Engineer: The target is a DUF4440 domain-containing protein from Actinomycetes.

Target sequence: MEDVKQVVRDSDRHQDNPDGFADLLADDANLVNIAGRRLRGREVIRATYRKAMATPLGQVRTRIEIHDAWLVLPDTAVVVATKHVSDERDGTNVPLPEQGAVTFVLTKQNGTWLIASIQTTPIK

Starting minibinder: MLKLTKEDKDYVDAIADYAFAQGNQKFTNKNLRDIAEAFGLEKKEDSVRFYFAEKYGDLYDPEN

A model of the two together, with the target as the first chain:
């Protein structure tokens, strides 16, 4: 399971690197955000992240705290984590320590674990 | 208000989608102004705010 957890940690490390982040995704990866909107496909997600890096919102930092990881099938893993969000872009707004419950589904493809789905639920 | 093109809306939606994927739970007027500046929509900022309020509702903080 350490290799599955490492992919999740790498996704957090690459949060401001659209290509590094996208390279961890399956081609048909799925991302559902806190607004309930769905991004479908590695290249859609890559392009979305690239646009964000052109704005100050690309400087928002997160940290992932992994709680558990397990195999549901030999080539399918689930990781559950908390994402801790801080807004370090601007000192004039209300800085809120926001948290999200994140579920990752990973598939092993050609010997490599890739992220197939990410879903974040806001923790109020 | 000046009209947003489909391309203008696509930019706003993409940045919102990224921020919501990162866990941002509210957009401020400063966030929307920053988006407008990054994509050359400064003269359409009121239209961007209106679009965002209509589409994202509870995730928009109009007082900040």
């Amino acid at each position: 399971m350490e290799d599955v957890k490492q992919v999740v940690r790498d996704s957090d490390r690459h949060q401001d690197n659209p290509d590094g982040f996208a390279d961890l995704l399956a081609d048909d990866a799925n991302l559902v955000n806190i607004a309930g909107r769905r991004l479908r496909g590695r290249e859609v997600i890559r392009a979305t992240y690239r646009k964000a890096m052109a704005t100050p919102l690309g400087q928002v930092r997160t940290r992932i705290e992994i709680h558990d990881a397990w195999l549901v099938l030999p080539d399918t893993a689930v990781v559950v984590a908390t994402k801790h969000v801080s807004d370090e872009r601007d000192g004039t707004n209300v800085p809120l320590p926001e948290q999200g419950a994140v579920t990752f589904v990973l598939t092993k493809q050609n010997g490599t674990w890739l992220i197939a789905s990410i879903q974040t639920t806001p923790i109020k | 208000m000046l009209k947003l093109t489909k391309e203008d809306k696509d930019y706003v939606d993409a940045i919102a989608d990224y921020a919501f994927a990162q866990g941002n739970q509210k957009f401020t007027n400063k966030n929307l102004r920053d988006i407008a500046e990054a994509f050359g929509l400064e003269k359409k900022e009121d239209s961007v705010r209106f679009y965002f309020a209509e589409k994202y509702g509870d995730l928009y903080d109009p007082e900040n």

Analyst: All structures and binding outcomes here come from a prediction model, not from measurement.

Engineer: In the first trial, what happens to affinity when Y18->I is introduced into the binder's helix 1?

Analyst: Predicted affinity falls. The tyrosine lies against target Y49, A52 and M53 and hydrogen-bonds to the Q15 backbone. Isoleucine lacks that reach and hydroxyl, and the variant cannot be placed reliably.

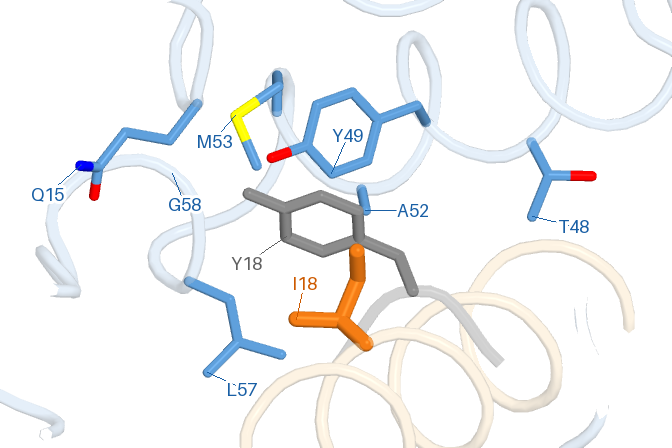
Y18->I near target Q15, Y49, A52 and M53, with the old side chain gray, the new orange and target residues blue. Each close-up shows one of several predicted models, with close polar atoms joined by dashes; a bond that most other predictions lack is treated as absent in the text.

Engineer: With A14->I, a turn earlier, is binding tightened or loosened?

Analyst: Loosened, the prediction suggests. Alanine rests against target K51, whereas isoleucine leaves the binding mode uncertain. A branched side chain may be too bulky here.

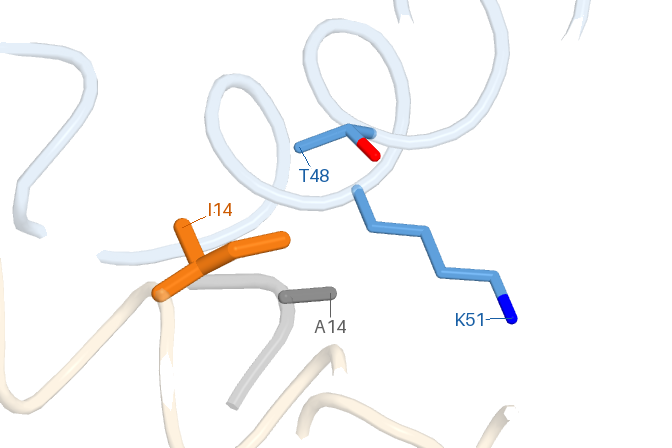
A14->I beside target T48 and K51.

Engineer: Is the D17->R variant a poorer binder than the starting design?

Analyst: Yes, it is predicted to be poorer. This helix 1 aspartate forms a salt bridge with target R37, hydrogen-bonds to N33 and touches L39. Arginine yields no dependable pose, plausibly because it loses the charge pairing.

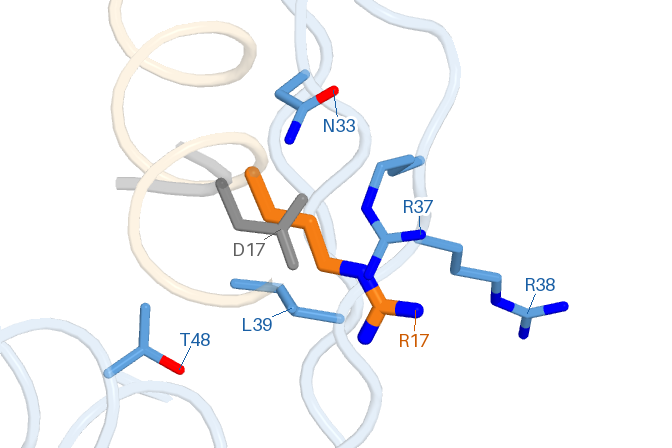
D17->R overlaid on the earlier pose, near target N33, R37 and L39.

Engineer: What would you expect A21->S to do to binding strength?

Analyst: Probably weaken it. This helix 1 alanine touches target L31, and its backbone hydrogen-bonds to target K83. The serine variant has no clear placement; its hydroxyl may suit the leucine poorly.

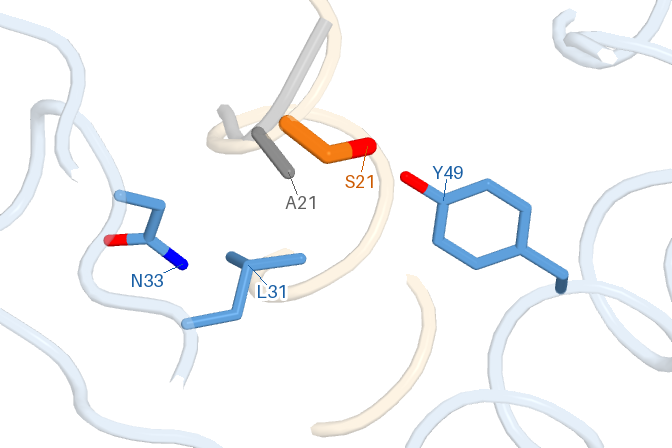
A21->S overlaid on the earlier pose, near target L31, N33 and Y49.

Engineer: Does the F27->L variant bind more tightly than the starting design?

Analyst: Yes, far more tightly in the prediction, and the mutation is carried forward. Either side chain meets target L57 from the loop after helix 1. Binder Q25 gains a hydrogen bond to the target's I123 backbone, while binder A21 loses its bond to K83. That trade hardly explains so large a gain.

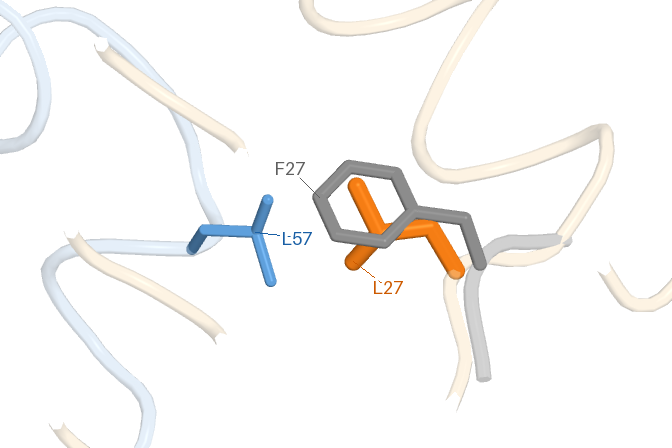
F27->L beside target L57.

Engineer: What happens to affinity with A19->L in helix 1?

Analyst: Computed affinity falls. Alanine only grazes target L57, while leucine presses against it, and binder D34 shifts from target P56 to L57. The added bulk may displace its neighbors.

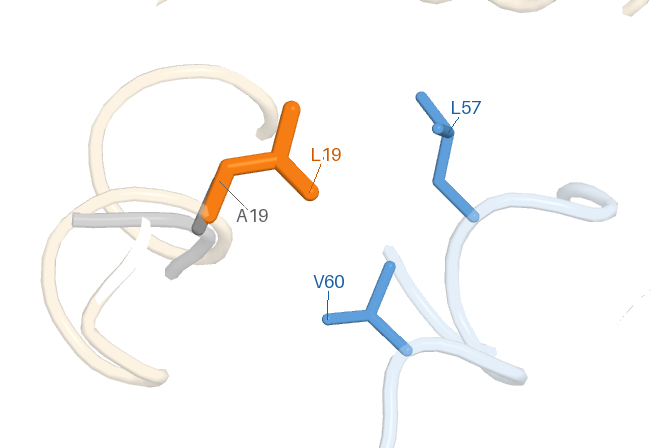
A19->L near target L57 and V60.

Engineer: Does D17->T tighten or loosen binding?

Analyst: It is predicted to loosen it greatly, with no trustworthy pose. Threonine can hydrogen-bond but cannot replace the salt bridge to target R37, suggesting that polarity alone is insufficient.

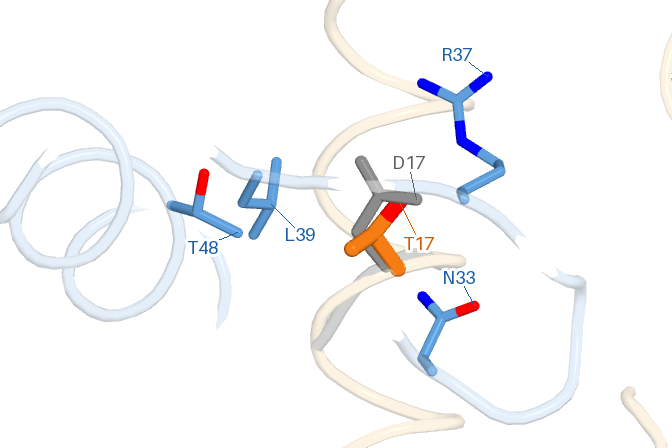
D17->T overlaid on the earlier pose, near target N33, R37 and L39.

Engineer: Is the L59->Y variant, altered in the last loop, a poorer binder than the best design so far?

Analyst: No, it is predicted to be better, so Y59 is kept alongside L27. Both leucine and tyrosine contact target A35. The ring may cover that surface better, though the contacts do not settle it.

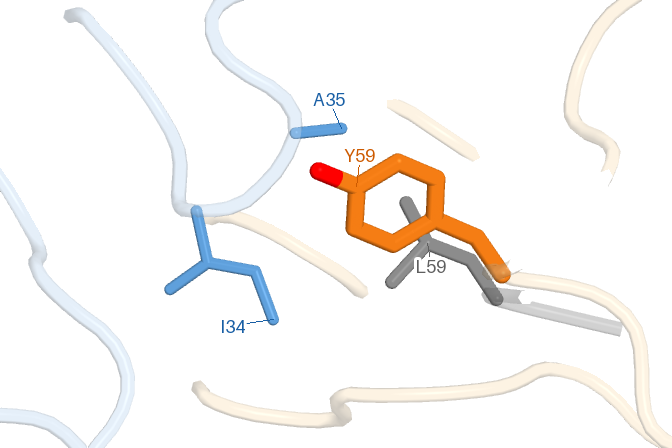
L59->Y beside target I34 and A35.

Engineer: What would you expect from Y59->I?

Analyst: Probably much weaker binding. Tyrosine rests on target A35, but isoleucine gives no convincing complex. Since leucine also makes that contact, branching close to the backbone may be the problem.

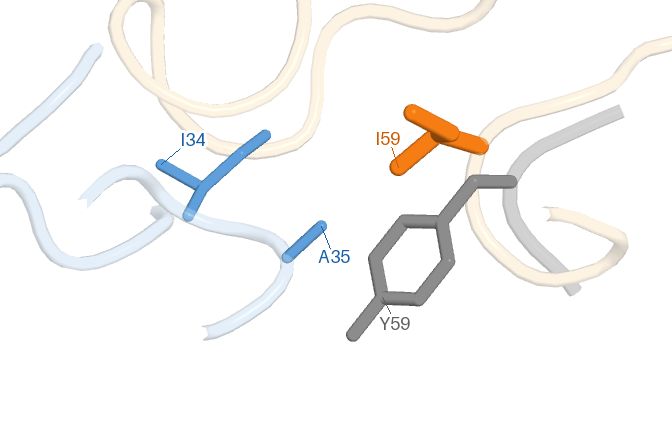
Y59->I overlaid on the earlier pose, beside target I34 and A35.

Engineer: Does G23->Y, at the end of helix 1, give tighter binding?

Analyst: No, modelled binding is far weaker. Glycine skims target I34 and E98; tyrosine reaches target L57, V60 and V85. However, binder Q25 loses its hydrogen bonds to target E98 and Q99, so the large ring may disturb the adjoining loop.

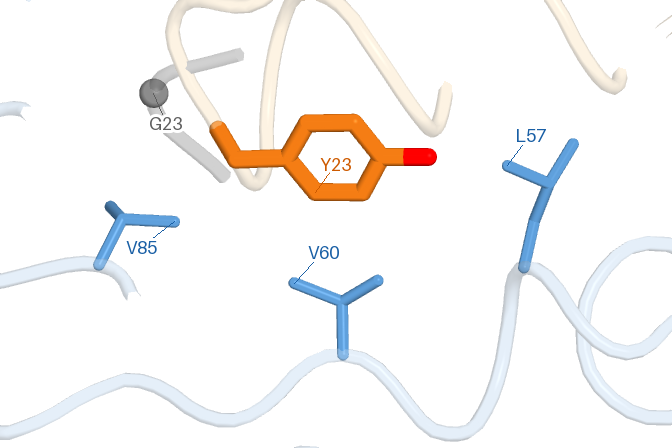
G23->Y among target L57, V60 and V85.

Engineer: What happens to affinity when A38->S is introduced into helix 2?

Analyst: Predicted affinity holds about steady, so alanine stays. Serine keeps the contact with target T55 and adds a hydrogen bond to the A54 backbone, which may only repay the cost of taking its hydroxyl out of water.

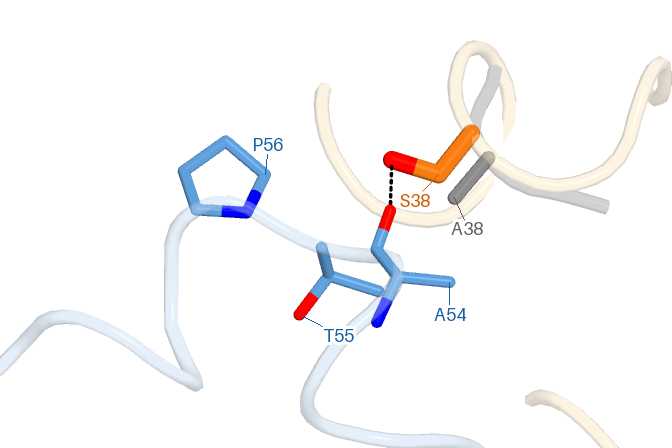
A38->S near target A54, T55 and P56.

Engineer: With Y18->V, is binding tightened or loosened?

Analyst: Greatly loosened, by the look of the prediction. Valine retains target Y49 and A52 and picks up T48, but loses M53 and G58. Like isoleucine, it seems too short to fill the tyrosine's site.

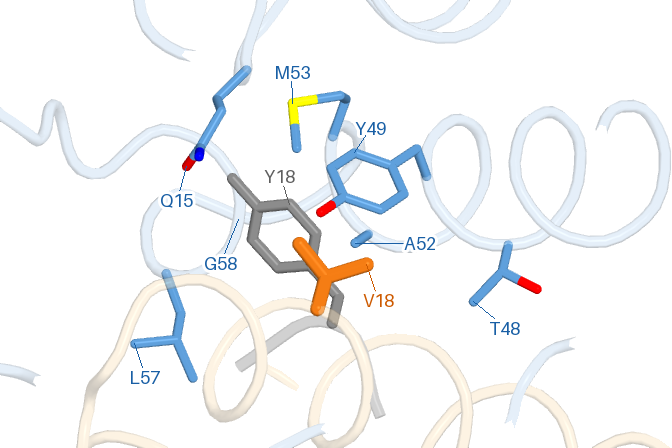
Y18->V near target T48, Y49, A52, M53 and G58.

Engineer: Is the G23->L variant a poorer binder than the best design so far?

Analyst: No, it is computed to be better, and L23 joins L27 and Y59. Leucine settles against target L57 and V60, which glycine does not reach, and binder Q22 gains a hydrogen bond to target T62. Tyrosine makes these contacts too, so leucine's smaller, more flexible shape probably matters.

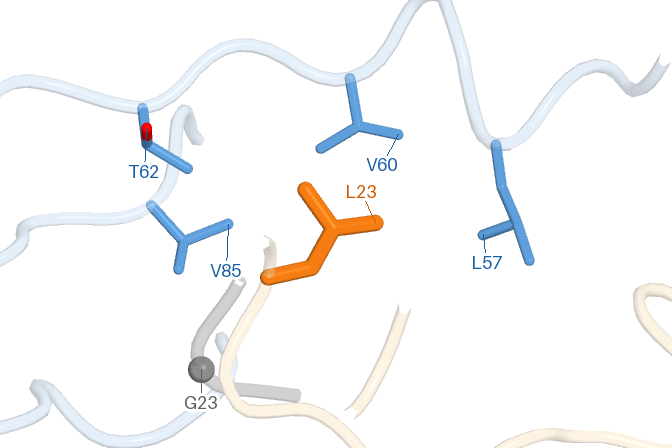
G23->L near target L57, V60, T62 and V85.

Engineer: What would you expect L23->S to do?

Analyst: Probably weaken binding sharply. Serine gives up target L57 and V60 and merely brushes others, including K83 and V85. Binder Q22 also loses its bond to target T62. The position appears to reward moderate hydrophobic bulk.

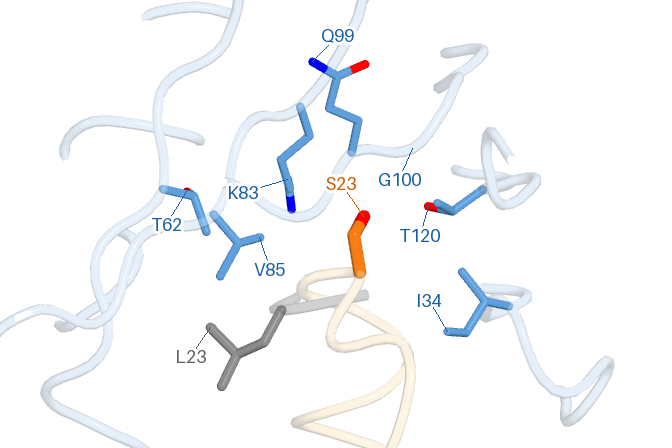
L23->S near target I34, T62, K83 and V85.

Engineer: With L23 now present, does Y59->I bind more tightly than the best design so far?

Analyst: No, predicted binding is again far weaker. Here tyrosine touches target I34 and A35 and hydrogen-bonds to the I34 backbone. Isoleucine keeps only A35, which points to the value of tyrosine's reach.

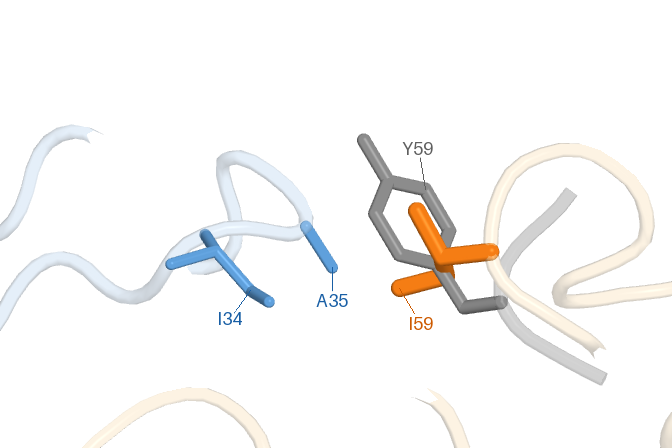
Y59->I beside target I34 and A35.

Engineer: What happens to affinity with Y56->R in helix 3?

Analyst: It falls steeply in the prediction. Tyrosine lies against target R37, and the variant finds no reliable pose. With binder K55 already close to R37, another positive charge probably adds repulsion.

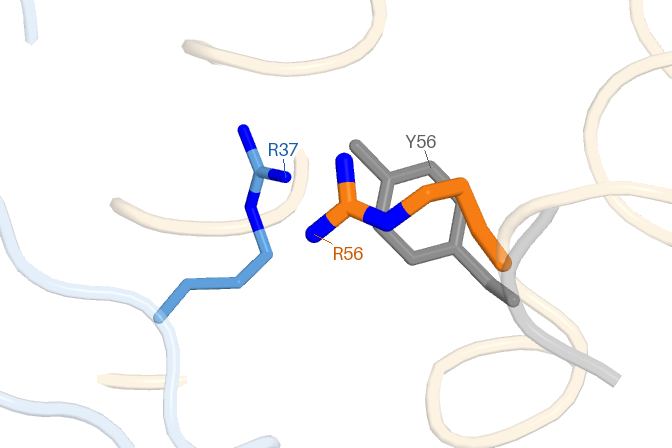
Y56->R overlaid on the earlier pose, beside target R37.

Engineer: On the best design so far, does A19->L tighten or loosen binding?

Analyst: It is expected to loosen it, this time severely. Alanine's light touch on target L57 gives way to an uncertain binding mode. Binder L23 now also leans on L57, perhaps leaving even less room.

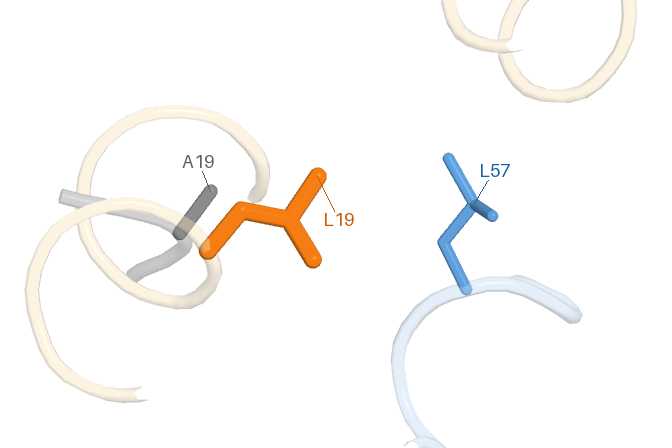
A19->L beside target L57.

Engineer: Is the Q22->T variant a poorer binder?

Analyst: Yes, far poorer as modelled. From helix 1, glutamine hydrogen-bonds to target Y49 and T62, and through its backbone to K83. Threonine keeps only the Y49 bond, and binder A21 also loses its bond to K83. Threonine seems too short to span this polar site.

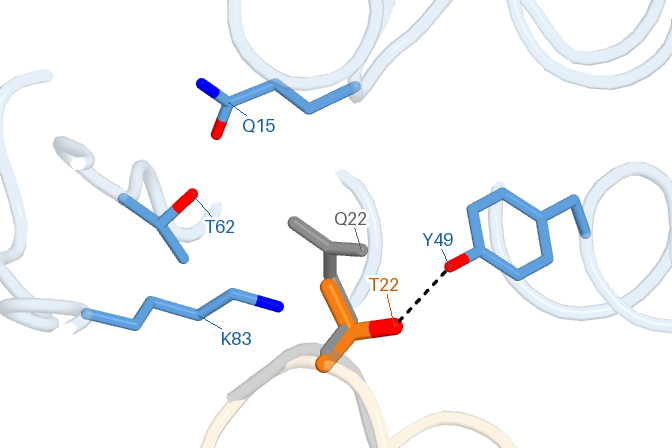
Q22->T among target Q15, Y49, T62 and K83.

Engineer: Does the D17->I variant bind more tightly?

Analyst: No, computed binding is far weaker, with no credible placement. Isoleucine's side chain can neither hydrogen-bond to target N33 nor pair with R37. As with arginine and threonine, losing the carboxylate is the likely cause.

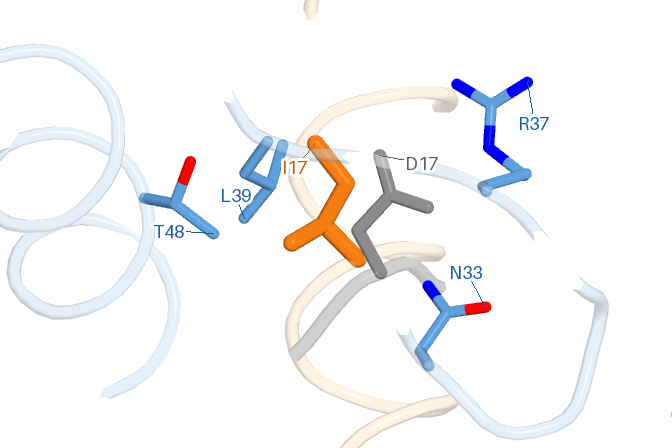
D17->I overlaid on the earlier pose, near target N33, R37 and L39.

Engineer: Which design is best overall?

Analyst: The one combining G23->L, F27->L and L59->Y, which has a confidently modelled interface and is predicted to bind far better than the start.

Its sequence: MLKLTKEDKDYVDAIADYAFAQLNQKLTNKNLRDIAEAFGLEKKEDSVRFYFAEKYGDYYDPEN

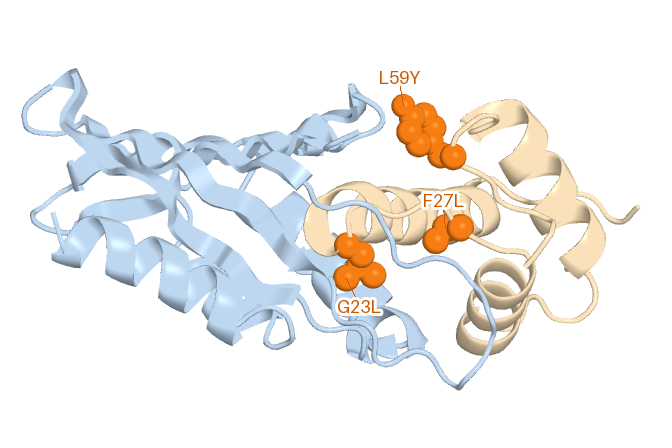
The final complex, with the target pale blue, the binder pale orange and the side chains changed from the start as orange spheres.

Engineer: What does this target want from a binder?

Analyst: The predictions favor an interface carried by helix 1. Binder position 17 wants aspartate for target R37 and N33, 18 a tyrosine against target Y49, A52 and M53, and 22 a glutamine reaching target Y49 and T62. Position 23 wants a medium hydrophobic side chain, such as leucine, on target L57 and V60. Binder F20 pairs backbones with target I34, though no trial varies it. In the binder's loops, leucine is preferred to phenylalanine at 27, for unclear reasons, and tyrosine at 59 suits target I34 and A35.

They also favor keeping the binder's alanines at 14, 19 and 21 and its tyrosine at 56. They disfavor added positive charge near target R37, tyrosine or serine at binder position 23, and short, branched replacements at 17, 18, 22 and 59.